# An antibody Fv against a Nitrospirota surface-adhesin protein E-like domain

The site on this surface-adhesin protein E-like domain-containing protein from Nitrospirota poses a mixed chemical problem. Its strands present aliphatic and aromatic side chains with a lysine among them, while the adjoining loops are rich in glycine and polar residues. A binder has to cover the greasy surface without burying charged or hydrogen-bonding groups unpaired. All structures and binding outcomes described here are computed, not measured.

Target sequence: MHAEWVAVEKNNELAGIMTVYVDPDTIRRKGNLVTMWQLIDFMTMQGGRSPSRFSSTKIQKEFDCAEERLRLLAFTNFWGNMGTGEPSGAYVEGGNWVAVEPDSINQALWEVACNKQ

Starting Fv: VH: DVQLQESGPSLVKPSQTLSLTCSVTGDSITLGRWSWIRKFPGNRLEYMGYVQYDDVAVYNPSLKSRISITRDTSKNQYYLDLNSVTTEDTATYYCANTWDDYWGQGTLVTVSA VL: DIVLTQSPATLSVTPGNSVSLSCRASQSIGNYLHWYQQKSHESPRLLIKAASESVSGIPSRFSGSGSGTDFTLSINSVETEDFGMYFCQQESFLLLTFGGGTKLEIK

Structure prediction before any mutation:
Amino acid sequence: MHAEWVAVEKNNELAGIMTVYVDPDTIRRKGNLVTMWQLIDFMTMQGGRSPSRFSSTKIQKEFDCAEERLRLLAFTNFWGNMGTGEPSGAYVEGGNWVAVEPDSINQALWEVACNKQ
Amino acid sequence: DVQLQESGPSLVKPSQTLSLTCSVTGDSITLGRWSWIRKFPGNRLEYMGYVQYDDVAVYNPSLKSRISITRDTSKNQYYLDLNSVTTEDTATYYCANTWDDYWGQGTLVTVSA
Amino acid sequence: DIVLTQSPATLSVTPGNSVSLSCRASQSIGNYLHWYQQKSHESPRLLIKAASESVSGIPSRFSGSGSGTDFTLSINSVETEDFGMYFCQQESFLLLTFGGGTKLEIK
Repeated sequence: MHAEWVAVEKNNELAGIMTVYVDPDTIRRKGNLVTMWQLIDFMTMQGGRSPSRFSSTKIQKEFDCAEERLRLLAFTNFWGNMGTGEPSGAYVEGGNWVAVEPDSINQALWEVACNKQ
Repeated sequence: DVQLQESGPSLVKPSQTLSLTCSVTGDSITLGRWSWIRKFPGNRLEYMGYVQYDDVAVYNPSLKSRISITRDTSKNQYYLDLNSVTTEDTATYYCANTWDDYWGQGTLVTVSA
Repeated sequence: DIVLTQSPATLSVTPGNSVSLSCRASQSIGNYLHWYQQKSHESPRLLIKAASESVSGIPSRFSGSGSGTDFTLSINSVETEDFGMYFCQQESFLLLTFGGGTKLEIK
């Protein structure tokens, strides 16, 4: 289903920590609301002392192009990098709306989803 | 040496919003899972929710309509807002990173008229 | 929604004796269960991670066992410093939950 992951331009601030990708082929539009999948790939395994540790996560977010905000819809953690390996957890729960902060990774994601680049 | 410190009011009136700040020193909150947990007078613990990288937040369903957990990475702080409080919200509030077992000392918040 | 049921609610023990504390999950959580200790006026402290893995700085008299839905914390030869509350906590799903706790007190 996903054709390829495209790195987000704002990743410079996170170099050596994590890389954020989007999959433009997953963009779905319903009026001012847009859903899109992203992938976060971590330099080091996350989860600390947790047995549900992971090296990457795929995240579905919903973006409000009118109000410049976003919310979590779902995510799945993966033991391997770049969404590979066994899922170490899978969650589906809608989150609260969060405002897009200027000059943030979330702004870059919102711009991709809302076609404002 | 990572330290977490809660700050905010110790007394809040019913129907108001309880707002707390967790200040983190010794580590960056850019990564990790930053939680709020409360202990009621009967020693029951309740996991309230968390915020993590890219501002993803997850909330206890029993609180979802009233709770907001946010962060400010430039200040290395994260926040709890709990709306429309009642006396049932009287508890000691902890900020915590349970992945690495870092806890604040806790702050008692009393909801009373 | 994962419910963790801890039993007994209170456990009275003479120092030197061994005890076991129970935590049961409403559905399988694999080994994604942690044990915490909380003494009066202190923050919780991690004792056992992943059902049975030891934690640095925790006395060896604490051990954990179980998987799936049934989990046990064992304290071999209880010492006076061990009295307090014990909580299990699951991490199998997005929302972490705590059990209701077991109070360990002197007999």

Binder residues carry H: for the heavy chain or L: for the light chain, and target residues have no prefix. Numbering is sequential along each chain. Each mutant is built on and compared with the template, the best design up to that point.

## The tip of CDR-L3

L:L94H replaces a leucine that rests against Phe75 and Tyr91. Predicted binding after this replacement is stronger, and the mutant becomes the template. The histidine only grazes Ala90 in this model, while neighbouring L:Phe93 gains contact with Gly89. The loop may settle differently, but the contacts offer no clear explanation.

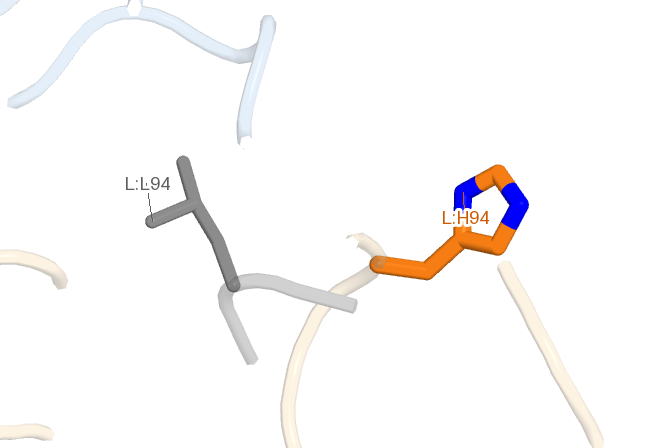
L:L94H with the old binder laid onto the new pose, the old side chain gray and the new one orange; target residues, blue in the close-ups, are too distant to be drawn here. These views use one predicted model apiece and draw its polar contacts as dashes; only those that persist from model to model count as bonds in the text.

L:F93I removes that neighbouring ring, which lies over Gly89 and Ala90. The modelled grip on the target neither tightens nor loosens, so the template stays. Isoleucine hardly reaches Ala90, and H:Asp54 loses contact with Ile40. The ring's packing apparently contributes little.

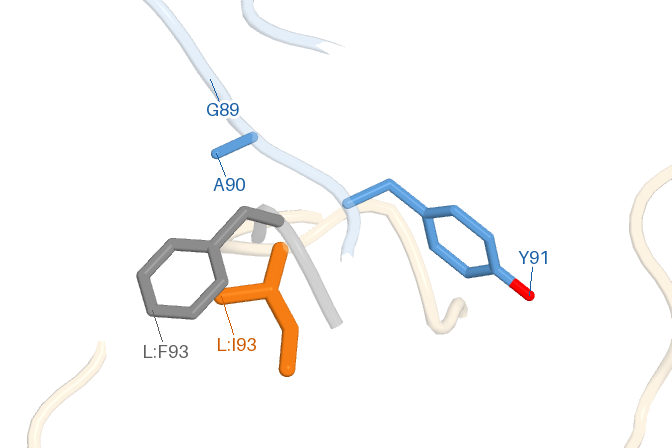
L:F93I beside Gly89, Ala90 and Tyr91.

## CDR-H3 and the glycine-rich loop

H:W99F shrinks a tryptophan that touches Gln46, Gly47 and Phe54 and shares a backbone hydrogen bond with Arg49. With it introduced, predicted affinity holds steady, and the tryptophan is kept. Phenylalanine retains Gly47 and the backbone bond but gives up the other contacts, suggesting that the larger ring is dispensable.

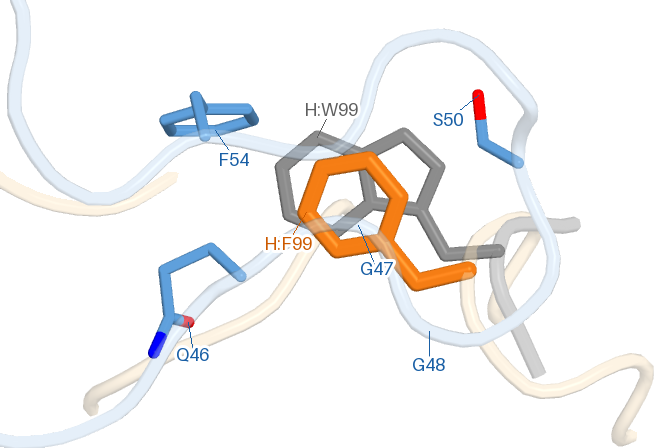
H:W99F with Gln46, Gly47, Gly48, Ser50 and Phe54.

## The far end of CDR-H2

H:Y59F strips the hydroxyl from a tyrosine lying against Asn96. Computed binding to the target is steady, and the replacement is not adopted. Phenylalanine meets Asn96 too, so the ring probably supplies this contact without help from the hydroxyl.

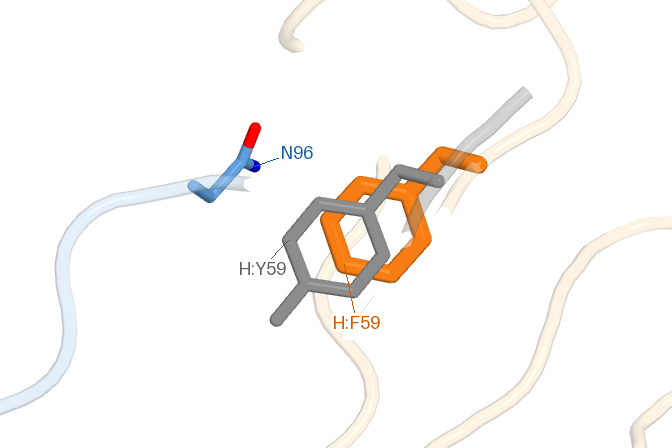
H:Y59F next to Asn96.

H:V58L lengthens a side chain that leans on Tyr91. Set against the template, the mutant is indistinguishable in predicted binding, and valine remains. Leucine reaches Leu72 as well as Tyr91, but the added hydrophobic contact brings no evident benefit.

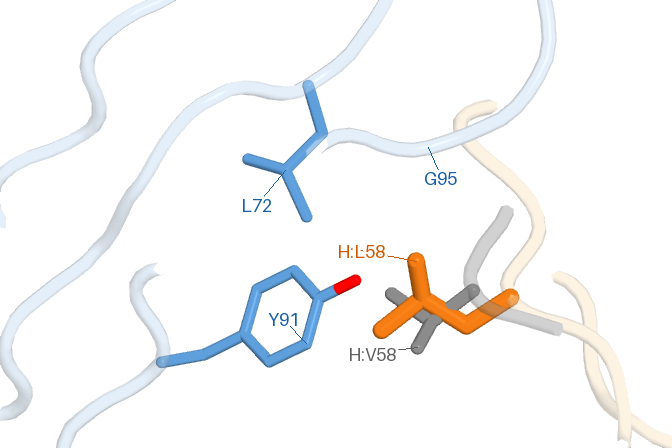
H:V58L with Leu72, Tyr91 and Gly95.

## Around Gln46 and Arg49

H:L31N+H:D100L+L:V55L alters a leucine that contacts Ile17, Phe42 and Gln46, an aspartate with a backbone hydrogen bond to Arg49, and a valine that just brushes Arg49. The predicted effect on binding is severely detrimental, and the mutant is dropped.

H:Asn31 keeps the same neighbours and hydrogen-bonds to Gln46, and other CDR-H1 residues gain contacts. However, neither new leucine engages the target steadily, and Arg49 loses its backbone bonds to CDR-H3 and its contact with L:Lys49. Releasing Arg49 is a plausible cause, as is putting an amide against hydrophobic residues; this mutant cannot separate them.

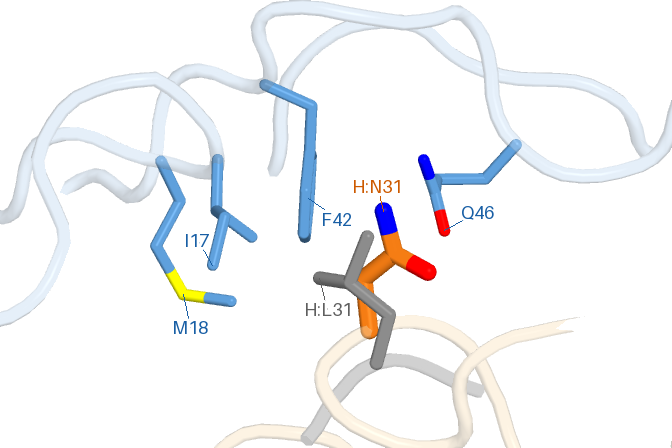
H:L31N with Ile17, Met18, Phe42 and Gln46.

## The margins of the interface

H:Y50R+H:A57V+L:K49T changes a tyrosine that skims Phe75, an alanine with no steady contact, and a framework lysine lying along Arg49. Predicted binding afterwards is about the same, and the template is unchanged.

H:Arg50 makes no lasting contact, H:Val57 meets Val98, and L:Thr49 hydrogen-bonds to the Arg49 backbone. H:Tyr59 gains a backbone bond to Asn96, while contacts with Phe54, Ile40 and Gly89 are lost elsewhere. Gains and losses may cancel.

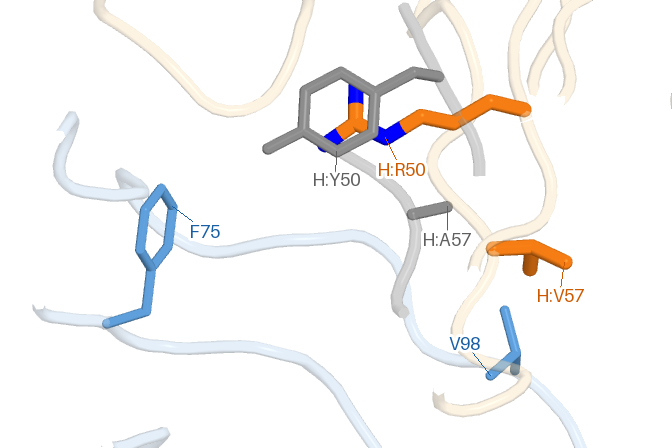
H:A57V and H:Y50R with Phe75 and Val98.

H:L31R+H:G32L+H:D55Y replaces the leucine over Ile17, Phe42 and Gln46, a glycine at the edge of Gln46, and an aspartate marginally touching Asn106. The modelled grip loosens, so none of these is carried forward.

H:Tyr55 finds new surface at Glu101, Ser104 and Ile105, but H:Arg31 and H:Leu32 make only glancing contacts. H:Tyr53 loses Phe54 and Thr57, and H:Asp54 loses Ile40. The bulkier residues may push the heavy chain off the strands, at a cost that peripheral contacts do not repay.

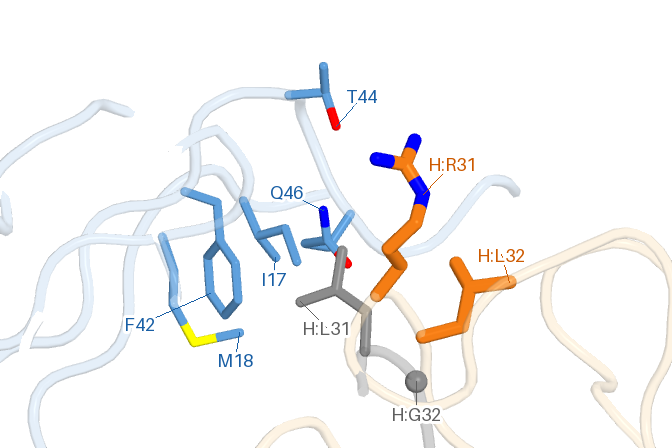
H:L31R and H:G32L with Ile17, Met18, Phe42, Thr44 and Gln46.

H:A57L enlarges, on its own, the alanine that has no steady target contact. With it introduced, predicted affinity falls, and alanine stays. Leucine scarcely touches Leu72 and Val98, while the H:Asp54 salt bridge to Lys61 disappears, along with the contacts of H:Tyr53 with Thr57 and L:Phe93 with Gly89. Valine was tolerated here alongside other replacements, so leucine's greater length may be what disturbs CDR-H2.

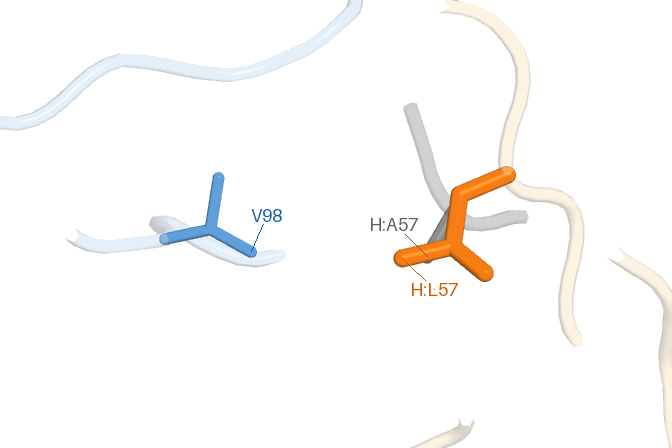
H:A57L near Val98.

## CDR-L3 and the heavy-chain aliphatic contacts

L:F93N puts a small amide in place of the ring over Gly89 and Ala90. Computed binding to the target is higher, and this mutant becomes the template. Asparagine only brushes Ala90 and Tyr91; elsewhere, H:Thr30 gains Ile17 and H:Asp54 loses Ile40. Since isoleucine made no difference here, removing the ring is not enough. A polar residue may suit this loop position better, although the contacts do not show why.

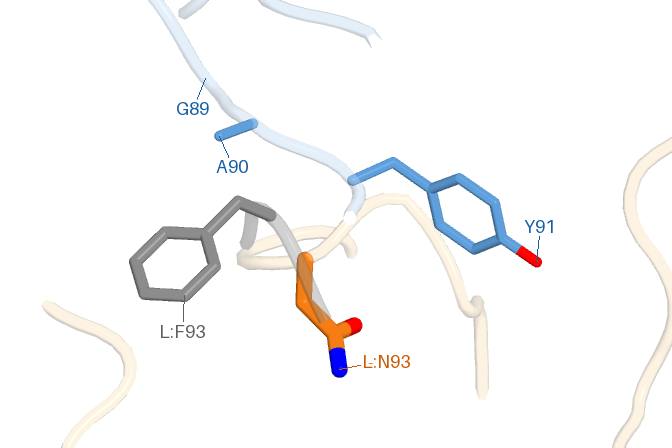
L:F93N beside Gly89, Ala90 and Tyr91.

H:T30I+H:V56I+L:L95R changes a threonine against Ile17, a valine against Leu72 and a leucine against Tyr91. Compared with the template, the mutant is superior in predicted binding, and all three replacements are carried forward.

H:Ile30 keeps Ile17, and H:Ile56 spans Leu70 and Leu72. L:Arg95 still lies against Tyr91, now hydrogen-bonding to it and forming a salt bridge with Glu93. H:Asp101 also gains a salt bridge with Arg49. Both fuller hydrophobic packing and charge pairing could contribute, and no single replacement can be credited.

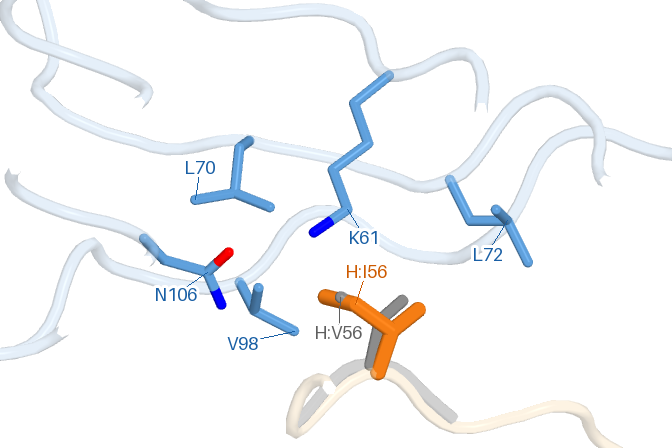
H:V56I with Lys61, Leu70, Leu72, Val98 and Asn106.

## CDR-L1 at Pro51

L:Y32L replaces a tyrosine covering Pro51 and Ser52. The predicted effect on binding is neutral, and tyrosine is retained. Leucine holds Pro51 but not Ser52. Elsewhere, H:Asp54 regains Ile40, H:Ile56 reaches Ile59, and L:His94 hydrogen-bonds to the Ser88 backbone. A nonpolar surface against the proline may be sufficient.

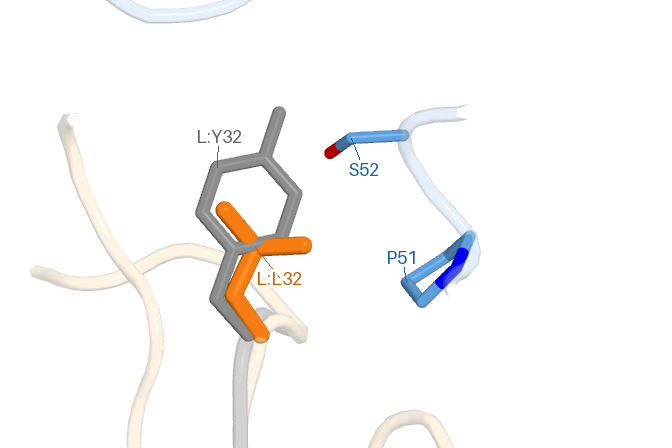
L:Y32L with Pro51 and Ser52.

## CDR-H2 on the strands

H:R33V+H:Y53L+H:D100E alters an arginine barely reaching Phe75, a tyrosine nestled among Met18, Ile40, Phe42, Phe54 and Thr57, and an aspartate that here only skirts Gly48 and Arg49. Predicted binding after these replacements is much weaker, and the template stands.

H:Leu53 keeps Met18, Ile40 and Phe42 but misses Phe54 and Thr57. H:Val33 has no steady contact, and H:Glu100 just grazes Gly48. CDR-H2 picks up Ile59 and Phe75 but loses Asn96 and its backbone bond to Asn106, while H:Ile30 leaves Ile17. Incomplete coverage of the hydrophobic patch is a likely contributor, though it is not isolated.

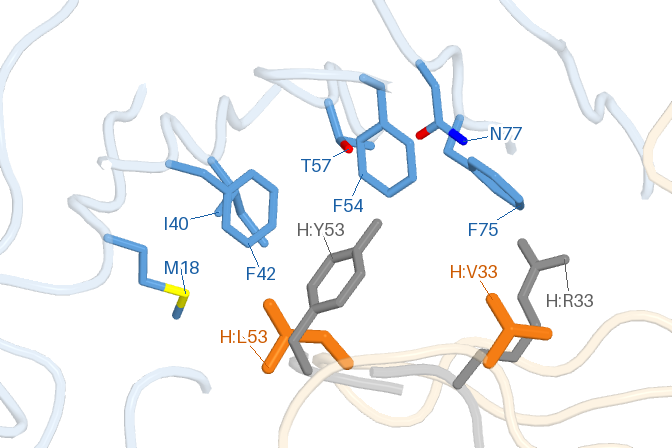
H:Y53L and H:R33V with Met18, Ile40, Phe42, Phe54, Thr57 and Phe75.

H:G32P+H:I56W+H:D100G replaces the glycine near Gln46, the isoleucine on Leu70 and Leu72, and the aspartate skirting Gly48 and Arg49. The modelled grip loosens sharply, and the mutant is set aside.

H:Pro32 meets Phe42 and Gln46, H:Trp56 trades Leu70 for Ile59 and Phe75, and H:Gly100 hardly touches Arg49. H:Tyr53 shifts from Phe54 toward Ile59, and H:Leu31 loses Gln46. The indole may be too bulky, or proline and glycine may change the shapes their loops prefer.

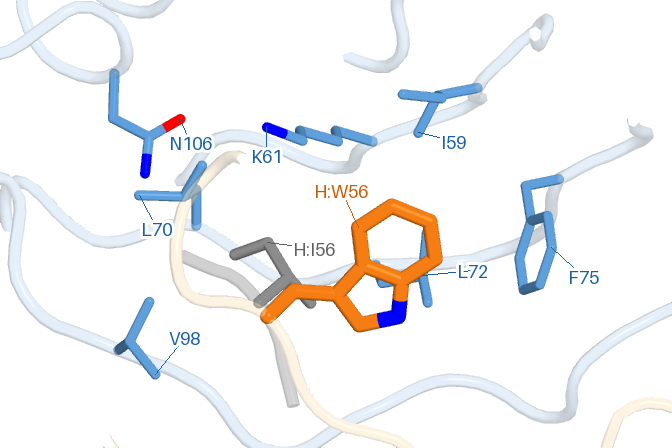
H:I56W with Ile59, Lys61, Leu70, Leu72 and Phe75.

H:I56D+H:Y59D+L:E91A changes the same isoleucine, the tyrosine against Asn96, and a glutamate hydrogen-bonded to Ser50. With these introduced, predicted affinity falls steeply, and the template is kept.

Both aspartates make only faint contacts, even with Lys61 near H:Asp56, and L:Ala91 no longer engages the target. H:Val58 loses Tyr91, and H:Lys64 loses its hydrogen bonds to Gly94 and Asn96. A carboxylate beside leucines is probably costly to strip of water, but the lost ring and hydrogen bonds may matter as much.

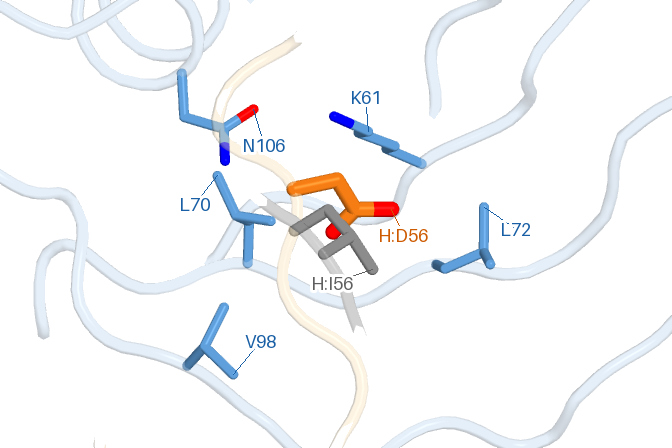
H:I56D with Lys61, Leu70, Leu72, Val98 and Asn106.

H:L31K+H:D54K+H:W99Y replaces the leucine over Ile17, Phe42 and Gln46, the aspartate that pairs with Lys61 and makes a backbone bond to Asn106, and the tryptophan at Gly47, Phe54 and the Arg49 backbone. Computed binding is far lower, and the replacements are discarded.

H:Lys31 hydrogen-bonds to Thr44 but leaves Ile17 and Phe42. H:Lys54 lies among Met18, Val20, Ile40 and Ile105, without the salt bridge. H:Tyr99 keeps Gly47 and Phe54 but loses the backbone bond, and the H:Asp101 pairing with Arg49 also goes. New hydrogen bonds from H:Tyr53 to Thr57 and Asn77 do not compensate. Since phenylalanine was tolerated at H:99, the lysines are the likelier culprits.

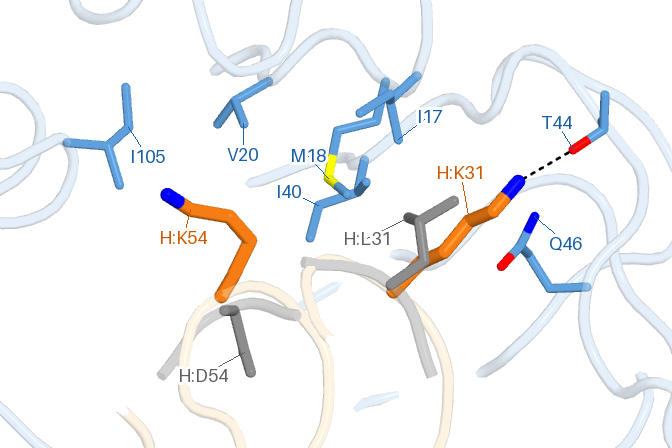
H:D54K and H:L31K with Ile17, Met18, Val20, Ile40, Thr44, Gln46 and Ile105.

## The whole interface

The best design carries H:T30I+H:V56I+L:F93N+L:L94H+L:L95R. It is predicted to bind far better than the starting Fv, with a confidently modelled interface. In this model, L:His94 lies against Phe75, Gly89, Ala90 and Tyr91 and hydrogen-bonds to the Gly89 backbone.

Final Fv: VH: DVQLQESGPSLVKPSQTLSLTCSVTGDSIILGRWSWIRKFPGNRLEYMGYVQYDDIAVYNPSLKSRISITRDTSKNQYYLDLNSVTTEDTATYYCANTWDDYWGQGTLVTVSA VL: DIVLTQSPATLSVTPGNSVSLSCRASQSIGNYLHWYQQKSHESPRLLIKAASESVSGIPSRFSGSGSGTDFTLSINSVETEDFGMYFCQQESNHRLTFGGGTKLEIK

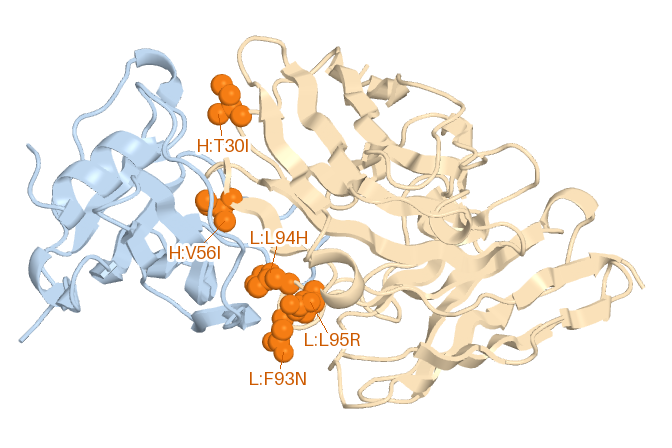
The final complex, with the target pale blue, the binder pale orange and side chains that differ from the start as orange spheres.

## What the target wants

On the strands, the predictions favor hydrophobic side chains of matched size: H:Tyr53 across the patch from Met18 to Thr57, H:Ile30 and H:Leu31 by Ile17 and Phe42, and H:Ile56 on Leu70 and Leu72. Around them they favor paired polar groups: H:Asp54 with Lys61, H:Asp101 with Arg49, L:Arg95 with Glu93, and L:Glu91 with Ser50. Evidence for these positions comes from combined replacements or modelled contacts.

Single replacements support asparagine at L:93 and histidine at L:94. Phenylalanine serves as well as the original rings at H:59 and H:99, and leucine is acceptable at H:58 and L:32.

The predictions argue against leucine at H:57. With less certainty about individual causes, they also disfavor polar or charged residues at H:31, a smaller side chain at H:53, charge reversal at H:54, tryptophan or aspartate at H:56, and replacing H:Gly32 or H:Asp100. New contacts at the margins are not expected to make up for unseating H:Tyr53 or releasing Lys61 and Arg49.